# Side-chain replacements in a nanobody directed at a DUF3168 protein

The site examined on this DUF3168 domain-containing protein mixes hydrophobic, polar and charged side chains across a largely helical surface. A binder must cover the nonpolar ones while leaving the polar groups either hydrogen-bonded or open to water. Here the binder is a 123-residue nanobody. All structures, and every gain, loss or lack of change in binding, are computed estimates rather than measurements.

Target sequence: MDSVLKDVGAYKNRILSLFINSPEIISLLLNDNLTDDNVENLVYSQIFPYLYVNETQTDQLSYLCIEVEVPRVPTKMIKDMKIIVWAYCHKGIMKYSKKDYLGTRADILADMADQCLTGSDSFGIGRPSLESVTYFFPNDKYYGRQLIYTMPEFKVKSR

Starting nanobody sequence: QVQLVESGGGLVQAGGSLRLSCAASGSIPDDYIMGWYRQAPGKERELVAAISSRGSTVYADSVKGRFTISRDNAKNTVYLQMNSLKPEDTAVYYCNFYTYPGGGGYFKKYSYWGKGTPVTVSS

This is the structural model for those sequences.
């Protein structure tokens, strides 16, 4: 990667790949309706590389949205990179139970996303550090969690 | 391209143990799932156990507590430790490797299968 903006795109794609290749996440997002087509279509329908909120408020679905922020851009180094994850669900499907988890559907989804990001693997230069967990209330019908991570410093390589 | 090599099958008496191994080689992506499926004569292939490259595991109900899937990421190899074997575990066991690679919002499944290793459990 020889561009800070290409690096941001690559990190977003890495996170999308982590989520779509997580059996627990895709099972929760699809309510166990797992077909190859349903999984392949999750990105830009229930997993978004930007903050998406359904304006009609009618889809009783769960969503994962991500953002990558770079507050300062030196020519050869990104510092203070943040990852933001929004894990939210329609209130009509919020009641949910899973063995060994106490919480709402949105809490469980947020935990699964966190496990993906903070597991034993890194993004090549480190592991995201969870900075905050707050509620996320985009409108009357949807509720969930906002997760904010800081990333270790990384260096953009010249080609 | 991913190639899979299975080993470890054979004949064992009920109550015995076997350890299956599956090594993946070729162009191995960062995110993938490897697993074991089995097919008895006249039946459909069914999942036995799977493990993701990040260590998440899933087991069929019929094998929970008896089988353990594990991985060695340095060797891109998965193992299935099969204990307390029963005659109904008799099948050909297939290693499966799959991943949803992609970018820019386009993710498509790639799936690769081993040739299978027979397991026979006699009573």
């Amino acid at each position: 990667m020889d561009s800070v903006l290409k690096d941001v795109g690559a990190y977003k794609n890495r996170i999308l790949s982590l989520f779509i290749n997580s059996p627990e996440i895709i099972s929760l997002l699809l309510n166990d309706n797992l077909t190859d087509d349903n999984v392949e279509n999750l990105v830009y329908s229930q997993i978004f590389p930007y903050l998406y909120v359904n304006e009609t408020q009618t889809d009783q679905l769960s969503y994962l949205c991500i953002e990558v922020e770079v507050p300062r851009v030196p020519t050869k180094m990104i510092k203070d990179m943040k990852i933001i994850v929004w894990a939210y669900c329609h209130k009509g499907i919020m009641k949910y139970s899973k063995k060994d988890y106490l919480g709402t559907r949105a809490d469980i989804l947020a935990d699964m996303a966190d496990q993906c990001l903070t597991g034993s693997d890194s993004f090549g230069i480190g592991r995201p550090s969870l900075e905050s967990v707050t509620y996320f209330f985009p409108n009357d019908k949807y509720y969930g969690r906002q997760l904010i991570y800081t990333m270790p410093e990384f260096k953009v390589k010249s080609r | 391209q991913v190639q899979l090599v299975e080993s470890g099958g054979g004949l064992v008496q009920a109550g015995g143990s076997l350890r299956l191994s599956c090594a993946a080689s070729g162009s191995i992506p960062d995110d993938y799932i490897m697993g074991w499926y089995r097919q008895a004569p006249g039946k459909e292939r069914e999942l036995v156990a799977a493990i993701s490259s990040r260590g998440s595991t899933v087991y069929a109900d019929s094998v929970k507590g008896r089988f353990t899937i594990s991985r060695d990421n340095a060797k891109n190899t998965v193992y299935l430790q099969m204990n307390s074997l029963k005659p109904e575990d008799t099948a050909v066991y297939y290693c499966n490797f799959y991943t949803y690679p992609g970018g820019g919002g386009y993710f498509k499944k790639y799936s690769y299968w081993g040739k299978g290793t027979p397991v026979t459990v006699s009573s």

Residues are numbered sequentially along each chain, not by an antibody scheme. Each step makes one or more replacements in the incumbent, the best design so far, and is judged against it.

## CDR1 and CDR2 beside the target's helices

Step 1 replaces Asp31 with Glu in CDR1. The aspartate forms a salt bridge with the target's Arg14, hydrogen-bonds to Ser17 and rests against Asn21. The replacement is predicted to strengthen binding, and the variant becomes the incumbent. Glu31 lies against the target's Leu18 and Asn21, without the former salt bridge or hydrogen bond. In CDR2, Arg54 gains a hydrogen bond to the target's Ser120, and Ser56 gains one to the backbone of the target's Glu24. The longer side chain may let both loops settle more favorably.

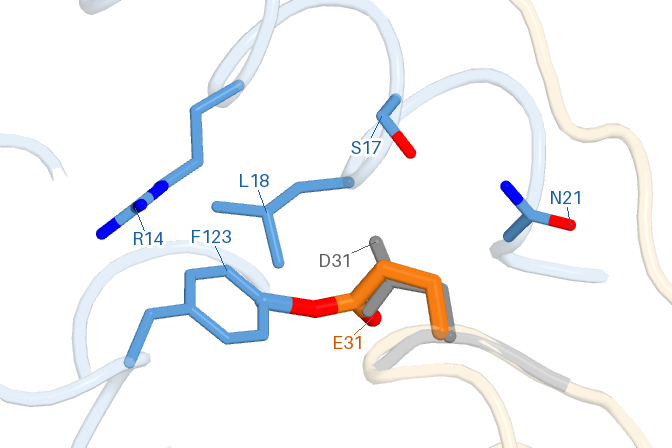
Asp31 to Glu near the target's Arg14, Ser17, Leu18 and Asn21, with the old side chain gray, the new one orange and target residues blue. Only one of the repeated predictions is pictured each time, with dashes for its possible hydrogen bonds; the description keeps to bonds found in a majority of the models.

Step 2 combines Asp30 to Ser with Ser56 to Thr. Asp30 has no persistent contact with the target, whereas Ser56 hydrogen-bonds to its Ser22 and Glu24. Predicted binding weakens sharply, and the pair is discarded. The variant cannot be placed reliably on the target. Threonine keeps a hydroxyl, but its methyl group could disturb the hydrogen-bond geometry; the loss of charge at position 30 could also be responsible.

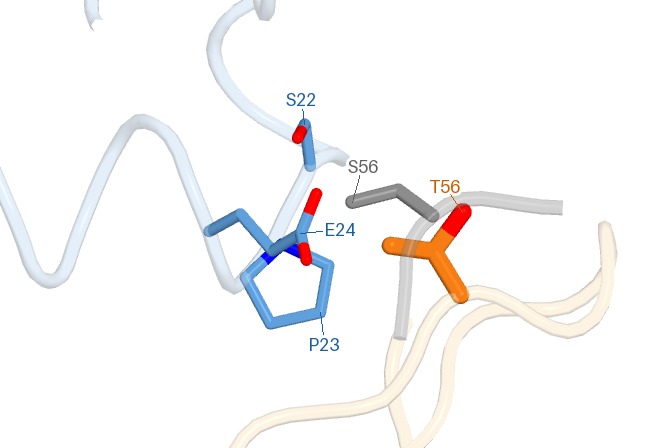
Ser56 to Thr beside the target's Ser22, Pro23 and Glu24.

## Contacts across CDR3 and CDR2

Step 3 changes Phe107 to Tyr in CDR3. The phenyl ring sits on a mostly hydrophobic patch formed by the target's Leu16, Ser17, Ile20 and Val43. This small addition is predicted to weaken binding greatly, so phenylalanine stays. No dependable binding arrangement emerges. The patch probably lacks either room or a polar partner for the hydroxyl.

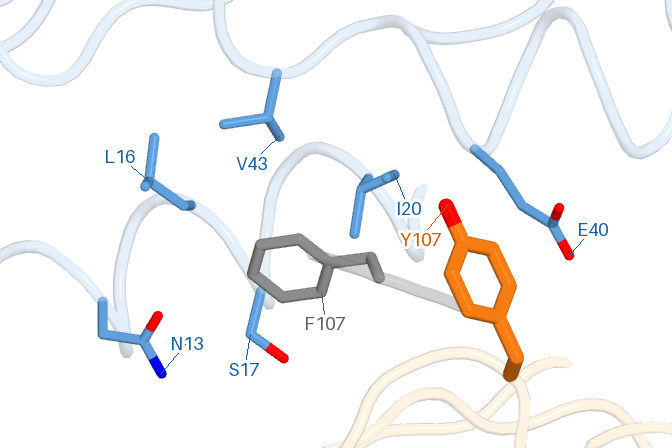
Phe107 to Tyr, overlaid on the earlier design's pose, with the target's Leu16, Ser17, Ile20 and Val43.

In step 4, Val58 to Ala shortens a CDR2 side chain that touches the target's Pro23 and Glu24. The result is a large predicted loss of binding, and the incumbent stands. The variant's position on the target is uncertain. Valine's methyl groups plausibly provide nonpolar cover for the proline ring that alanine cannot.

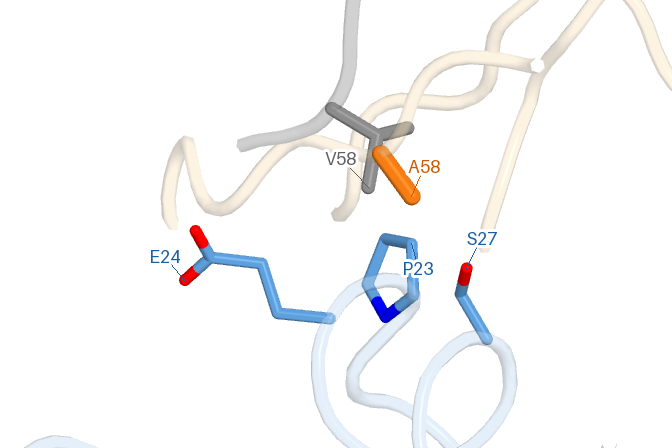
Val58 to Ala near the target's Pro23, Glu24 and Ser27.

Step 5 tests Gly102 to Leu, where the CDR3 backbone hydrogen-bonds to the target's Asn13. Binding is predicted to be much weaker, and glycine is retained. The modelled complex is too uncertain to assign contacts. Glycine permits backbone angles and close approaches that leucine resists, and this loop may need them.

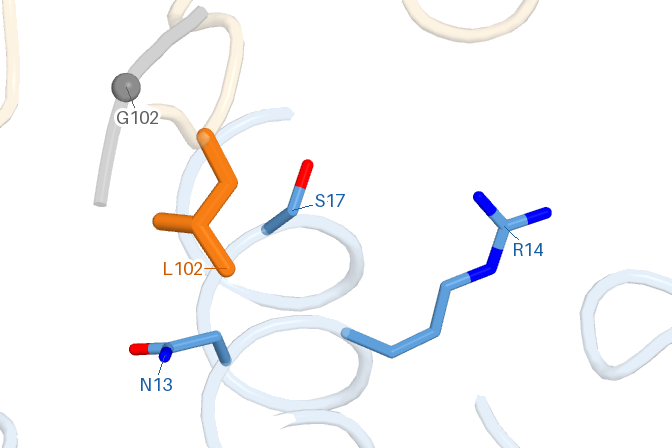
Gly102 to Leu near the target's Asn13, Arg14 and Ser17.

Step 6 pairs Arg54 to Ile with Ser56 to Asp. Arg54 lies against the target's Leu18 and hydrogen-bonds to Ser120 and Ser122, while Ser56 bonds to the target's Ser22 and Glu24. Together they are predicted to weaken binding severely, and neither is kept. No reliable pose results. Isoleucine has no side-chain hydrogen-bond donor, and aspartate would bring negative charge close to the target's Glu24, but their effects cannot be separated here.

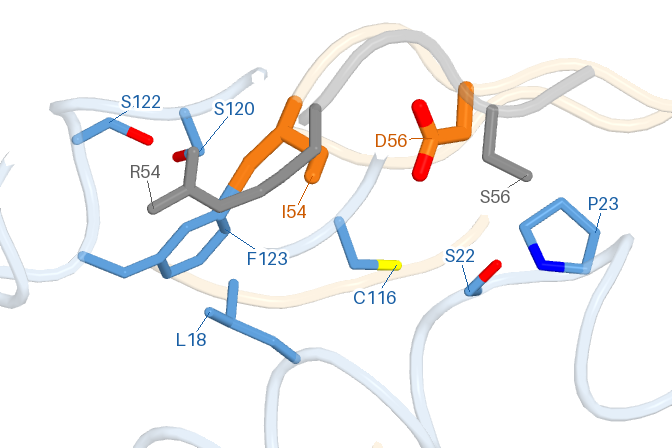
Arg54 to Ile and Ser56 to Asp, with the target's Leu18, Ser22, Pro23, Ser120 and Ser122.

Step 7 alters only Arg54, to Ser, at the same contact with the target's Leu18, Ser120 and Ser122. A steep fall in predicted binding leaves the incumbent in place. Again the nanobody finds no well-defined position. Serine can form hydrogen bonds, but is probably too short to cover the leucine and reach the loop beyond it.

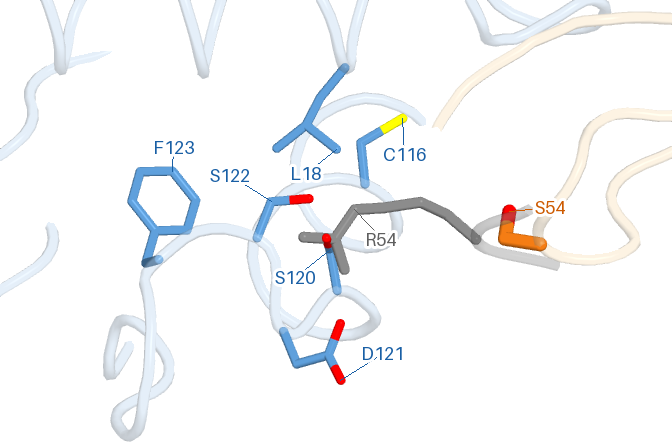
Arg54 to Ser near the target's Leu18, Ser120, Asp121 and Ser122.

## Along the CDR3 loop

Step 8 introduces Pro101 to Asp and Ser111 to Ala, at positions with no lasting target contact. The pair is predicted to strengthen binding and enters the incumbent alongside Glu31. Neither new residue engages the target steadily, so contacts do not explain the gain. A change in the loop's preferred shape is possible, and neither replacement can be credited alone.

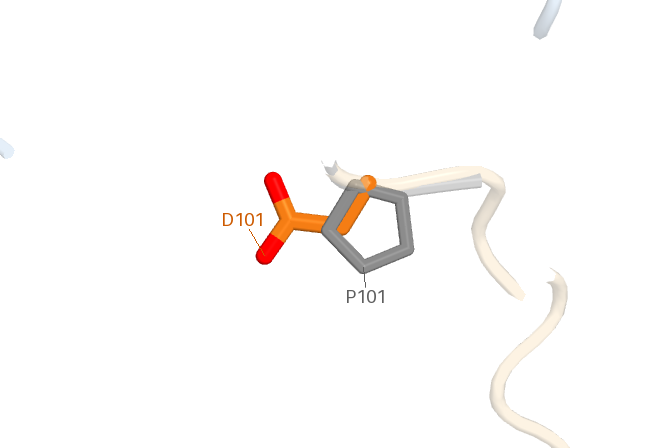
Pro101 to Asp, with no target residue close enough to be drawn.

Step 9 revisits Gly102 to Leu, now next to Asp101. The glycine backbone still hydrogen-bonds to the target's Asn13. Predicted binding again weakens greatly, and the variant is set aside. Leu102 reaches the target's Leu16 and Val43, and the pose shifts. The binder's Phe107 loses contact with the target's Leu16 and Ser17, and its Gly104 loses a backbone hydrogen bond to Asn13, although its Lys109 gains a bond to the backbone of the target's Asp36. Here leucine appears to gain hydrophobic contact at the expense of better interactions.

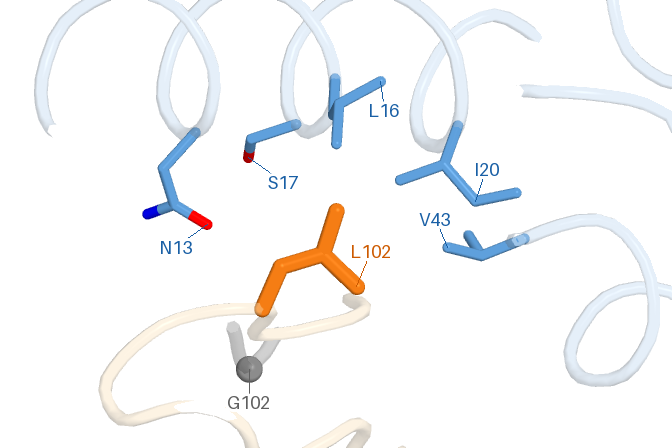
Gly102 to Leu with the target's Asn13, Leu16, Ser17, Ile20 and Val43.

Step 10 changes Phe107 to Leu, over the target's Leu16, Ser17, Ile20 and Val43. The prediction is far weaker binding, so the ring remains. The variant has no trustworthy docked structure. Taken with the tyrosine result, this suggests that the patch needs the size and flat shape of a phenyl ring as well as its nonpolar character.

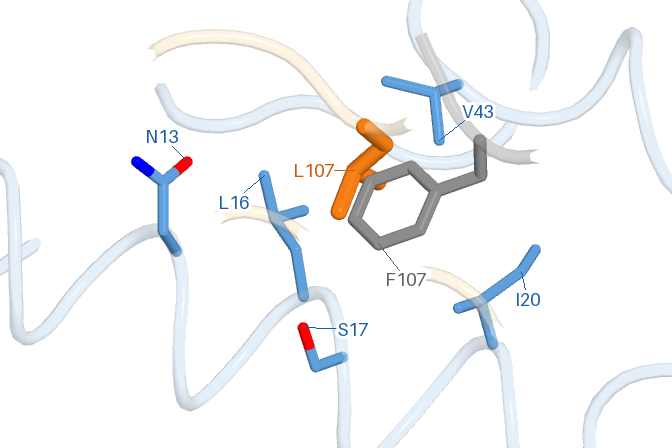
Phe107 to Leu against the target's Leu16, Ser17, Ile20 and Val43.

Step 11 makes Tyr110 to Ile, at a residue that does not consistently touch the target. Binding is predicted to strengthen, and the replacement is carried forward. Ile110 makes no steady contact either, leaving the gain unexplained by the interface. A β-branched residue might favor an extended backbone at the base of CDR3.

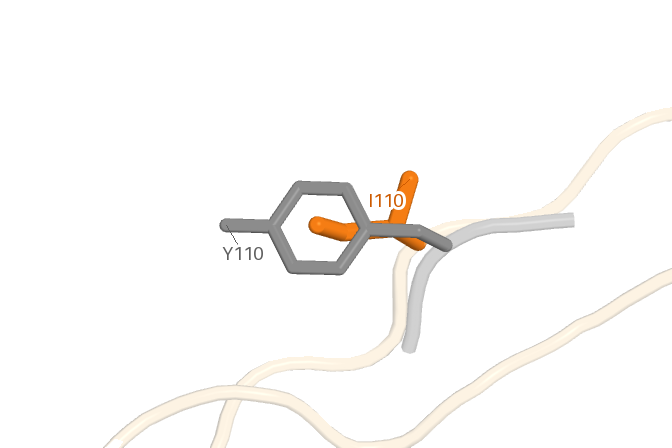
Tyr110 to Ile, with no target residue near enough to appear.

## CDR2 and CDR3 around the central contact

Step 12 combines Val58 to Thr with Gly102 to Leu. Val58 contacts the target's Pro23 and Glu24, and Gly102 now only grazes its Asn13. The combination is predicted to weaken binding substantially and is dropped. Thr58 keeps only the Pro23 contact, while Leu102 leans on Asn13. The binder's Gly104 loses its backbone hydrogen bond to that residue, and its Tyr100 no longer lies against the target's Asn21. Since Leu102 is unfavorable alone in earlier designs, threonine's share is unknown.

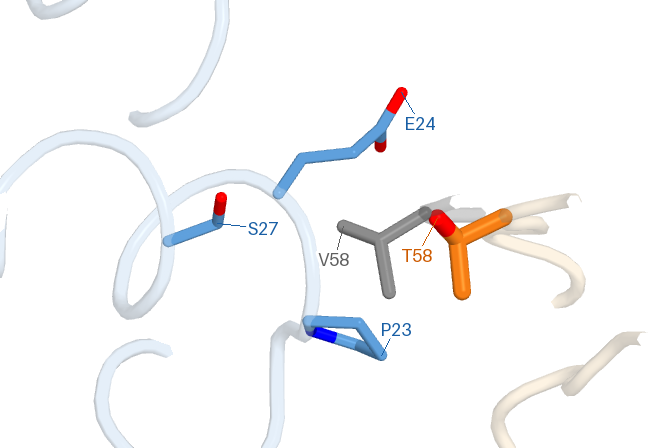
Val58 to Thr near the target's Pro23, Glu24 and Ser27.

Step 13 replaces Arg54 with Gly. In this incumbent, the arginine contacts the target's Leu18 and sits near the like-charged Arg14. Predicted binding weakens, though less drastically than in the earlier steps at this position, and arginine is kept. Gly54 merely brushes the target's Gly119. The binder's Glu31 gains contact with the target's Ser17, but its Ser52 loses contact with Pro23. As with serine, losing the long side chain seems to outweigh any relief of charge repulsion.

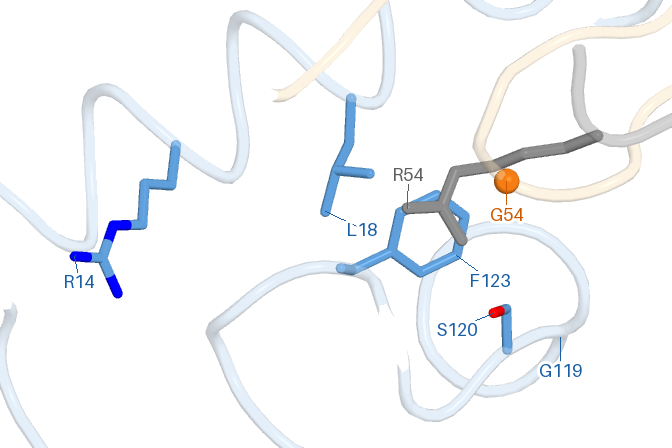
Arg54 to Gly near the target's Arg14, Leu18, Gly119 and Ser120.

Step 14 joins Ser52 to Arg with Phe107 to Val. Ser52 touches the target's Pro23, and Phe107 covers the patch around its Leu16 and Ile20. The pair brings a major predicted weakening of binding and is not adopted. The complex cannot be modelled with confidence. Valine probably underfills the patch and arginine may crowd the proline; either could account for the loss.

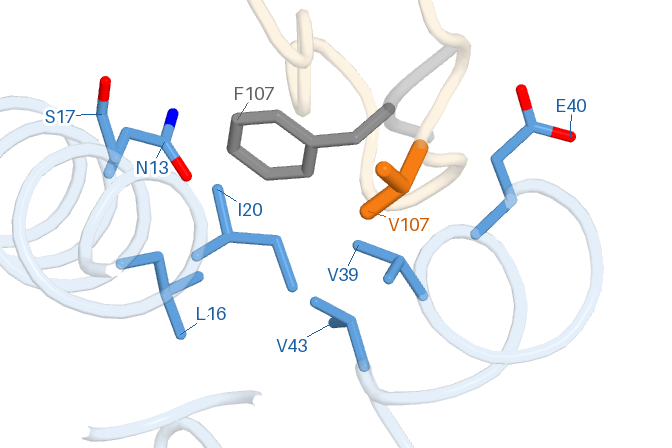
Phe107 to Val with the target's Leu16, Ser17, Ile20 and Val43.

Step 15 changes Tyr100 to Phe. The tyrosine contacts the target's Ile20, Asn21, Val39 and Glu40, and its backbone hydrogen-bonds to Asn21. Removing the hydroxyl is predicted to weaken binding greatly, so the incumbent is unchanged. Phe100 retains Ile20, Val39 and Glu40 but loses Asn21 entirely. Because the lost hydrogen bond uses the binder's backbone, the hydroxyl may act indirectly by positioning the residue.

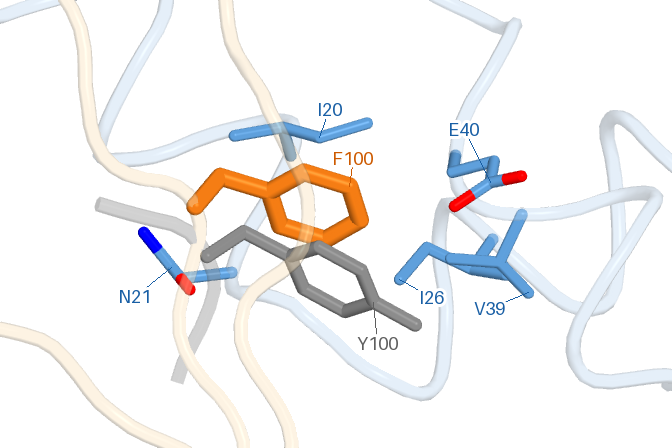
Tyr100 to Phe with the target's Ile20, Asn21, Val39 and Glu40.

## Requirements of the site

The best design is the incumbent from step 11, carrying Asp31 to Glu, Pro101 to Asp, Tyr110 to Ile and Ser111 to Ala. It is predicted to bind much more strongly than the starting nanobody, with a confidently modelled interface.

Final nanobody sequence: QVQLVESGGGLVQAGGSLRLSCAASGSIPDEYIMGWYRQAPGKERELVAAISSRGSTVYADSVKGRFTISRDNAKNTVYLQMNSLKPEDTAVYYCNFYTYDGGGGYFKKIAYWGKGTPVTVSS

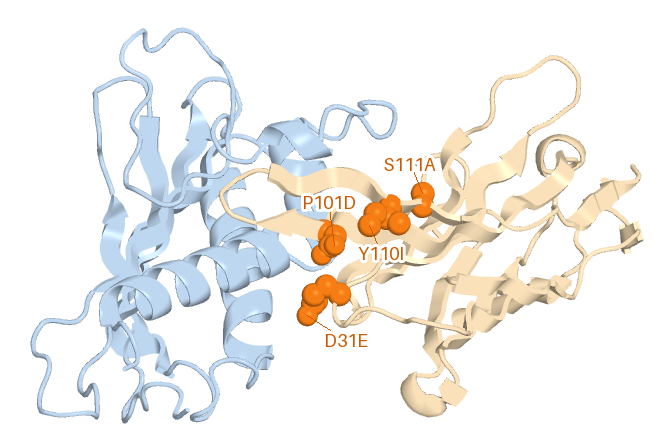
The whole final complex, with the target pale blue, the binder pale orange and side chains that differ from the start as orange spheres.

In CDR3, the predictions favor phenylalanine at position 107 over the target's Leu16, Ser17, Ile20 and Val43, and tyrosine at 100 against its Ile20, Asn21, Val39 and Glu40. They also favor glycine at 102, which seems to help the binder's Gly104 bond to the target's Asn13.

In CDR1, they favor glutamate at 31, which in the final model touches the target's Leu18 and Asn21 and forms a salt bridge with its Arg14. In CDR2, they favor the long arginine at 54 against the target's Leu18 and valine at 58 against its Pro23. Serine at 56 supplies hydrogen bonds to the target's Ser22 and Glu24, although it is never replaced alone.

The predictions disfavor shortening binder residues 54 or 58, placing leucine at 102, exchanging the ring at 107 for an aliphatic group, adding a hydroxyl there, or removing the one at 100. They leave more room for improvement in CDR3 residues that make no steady contact with the target.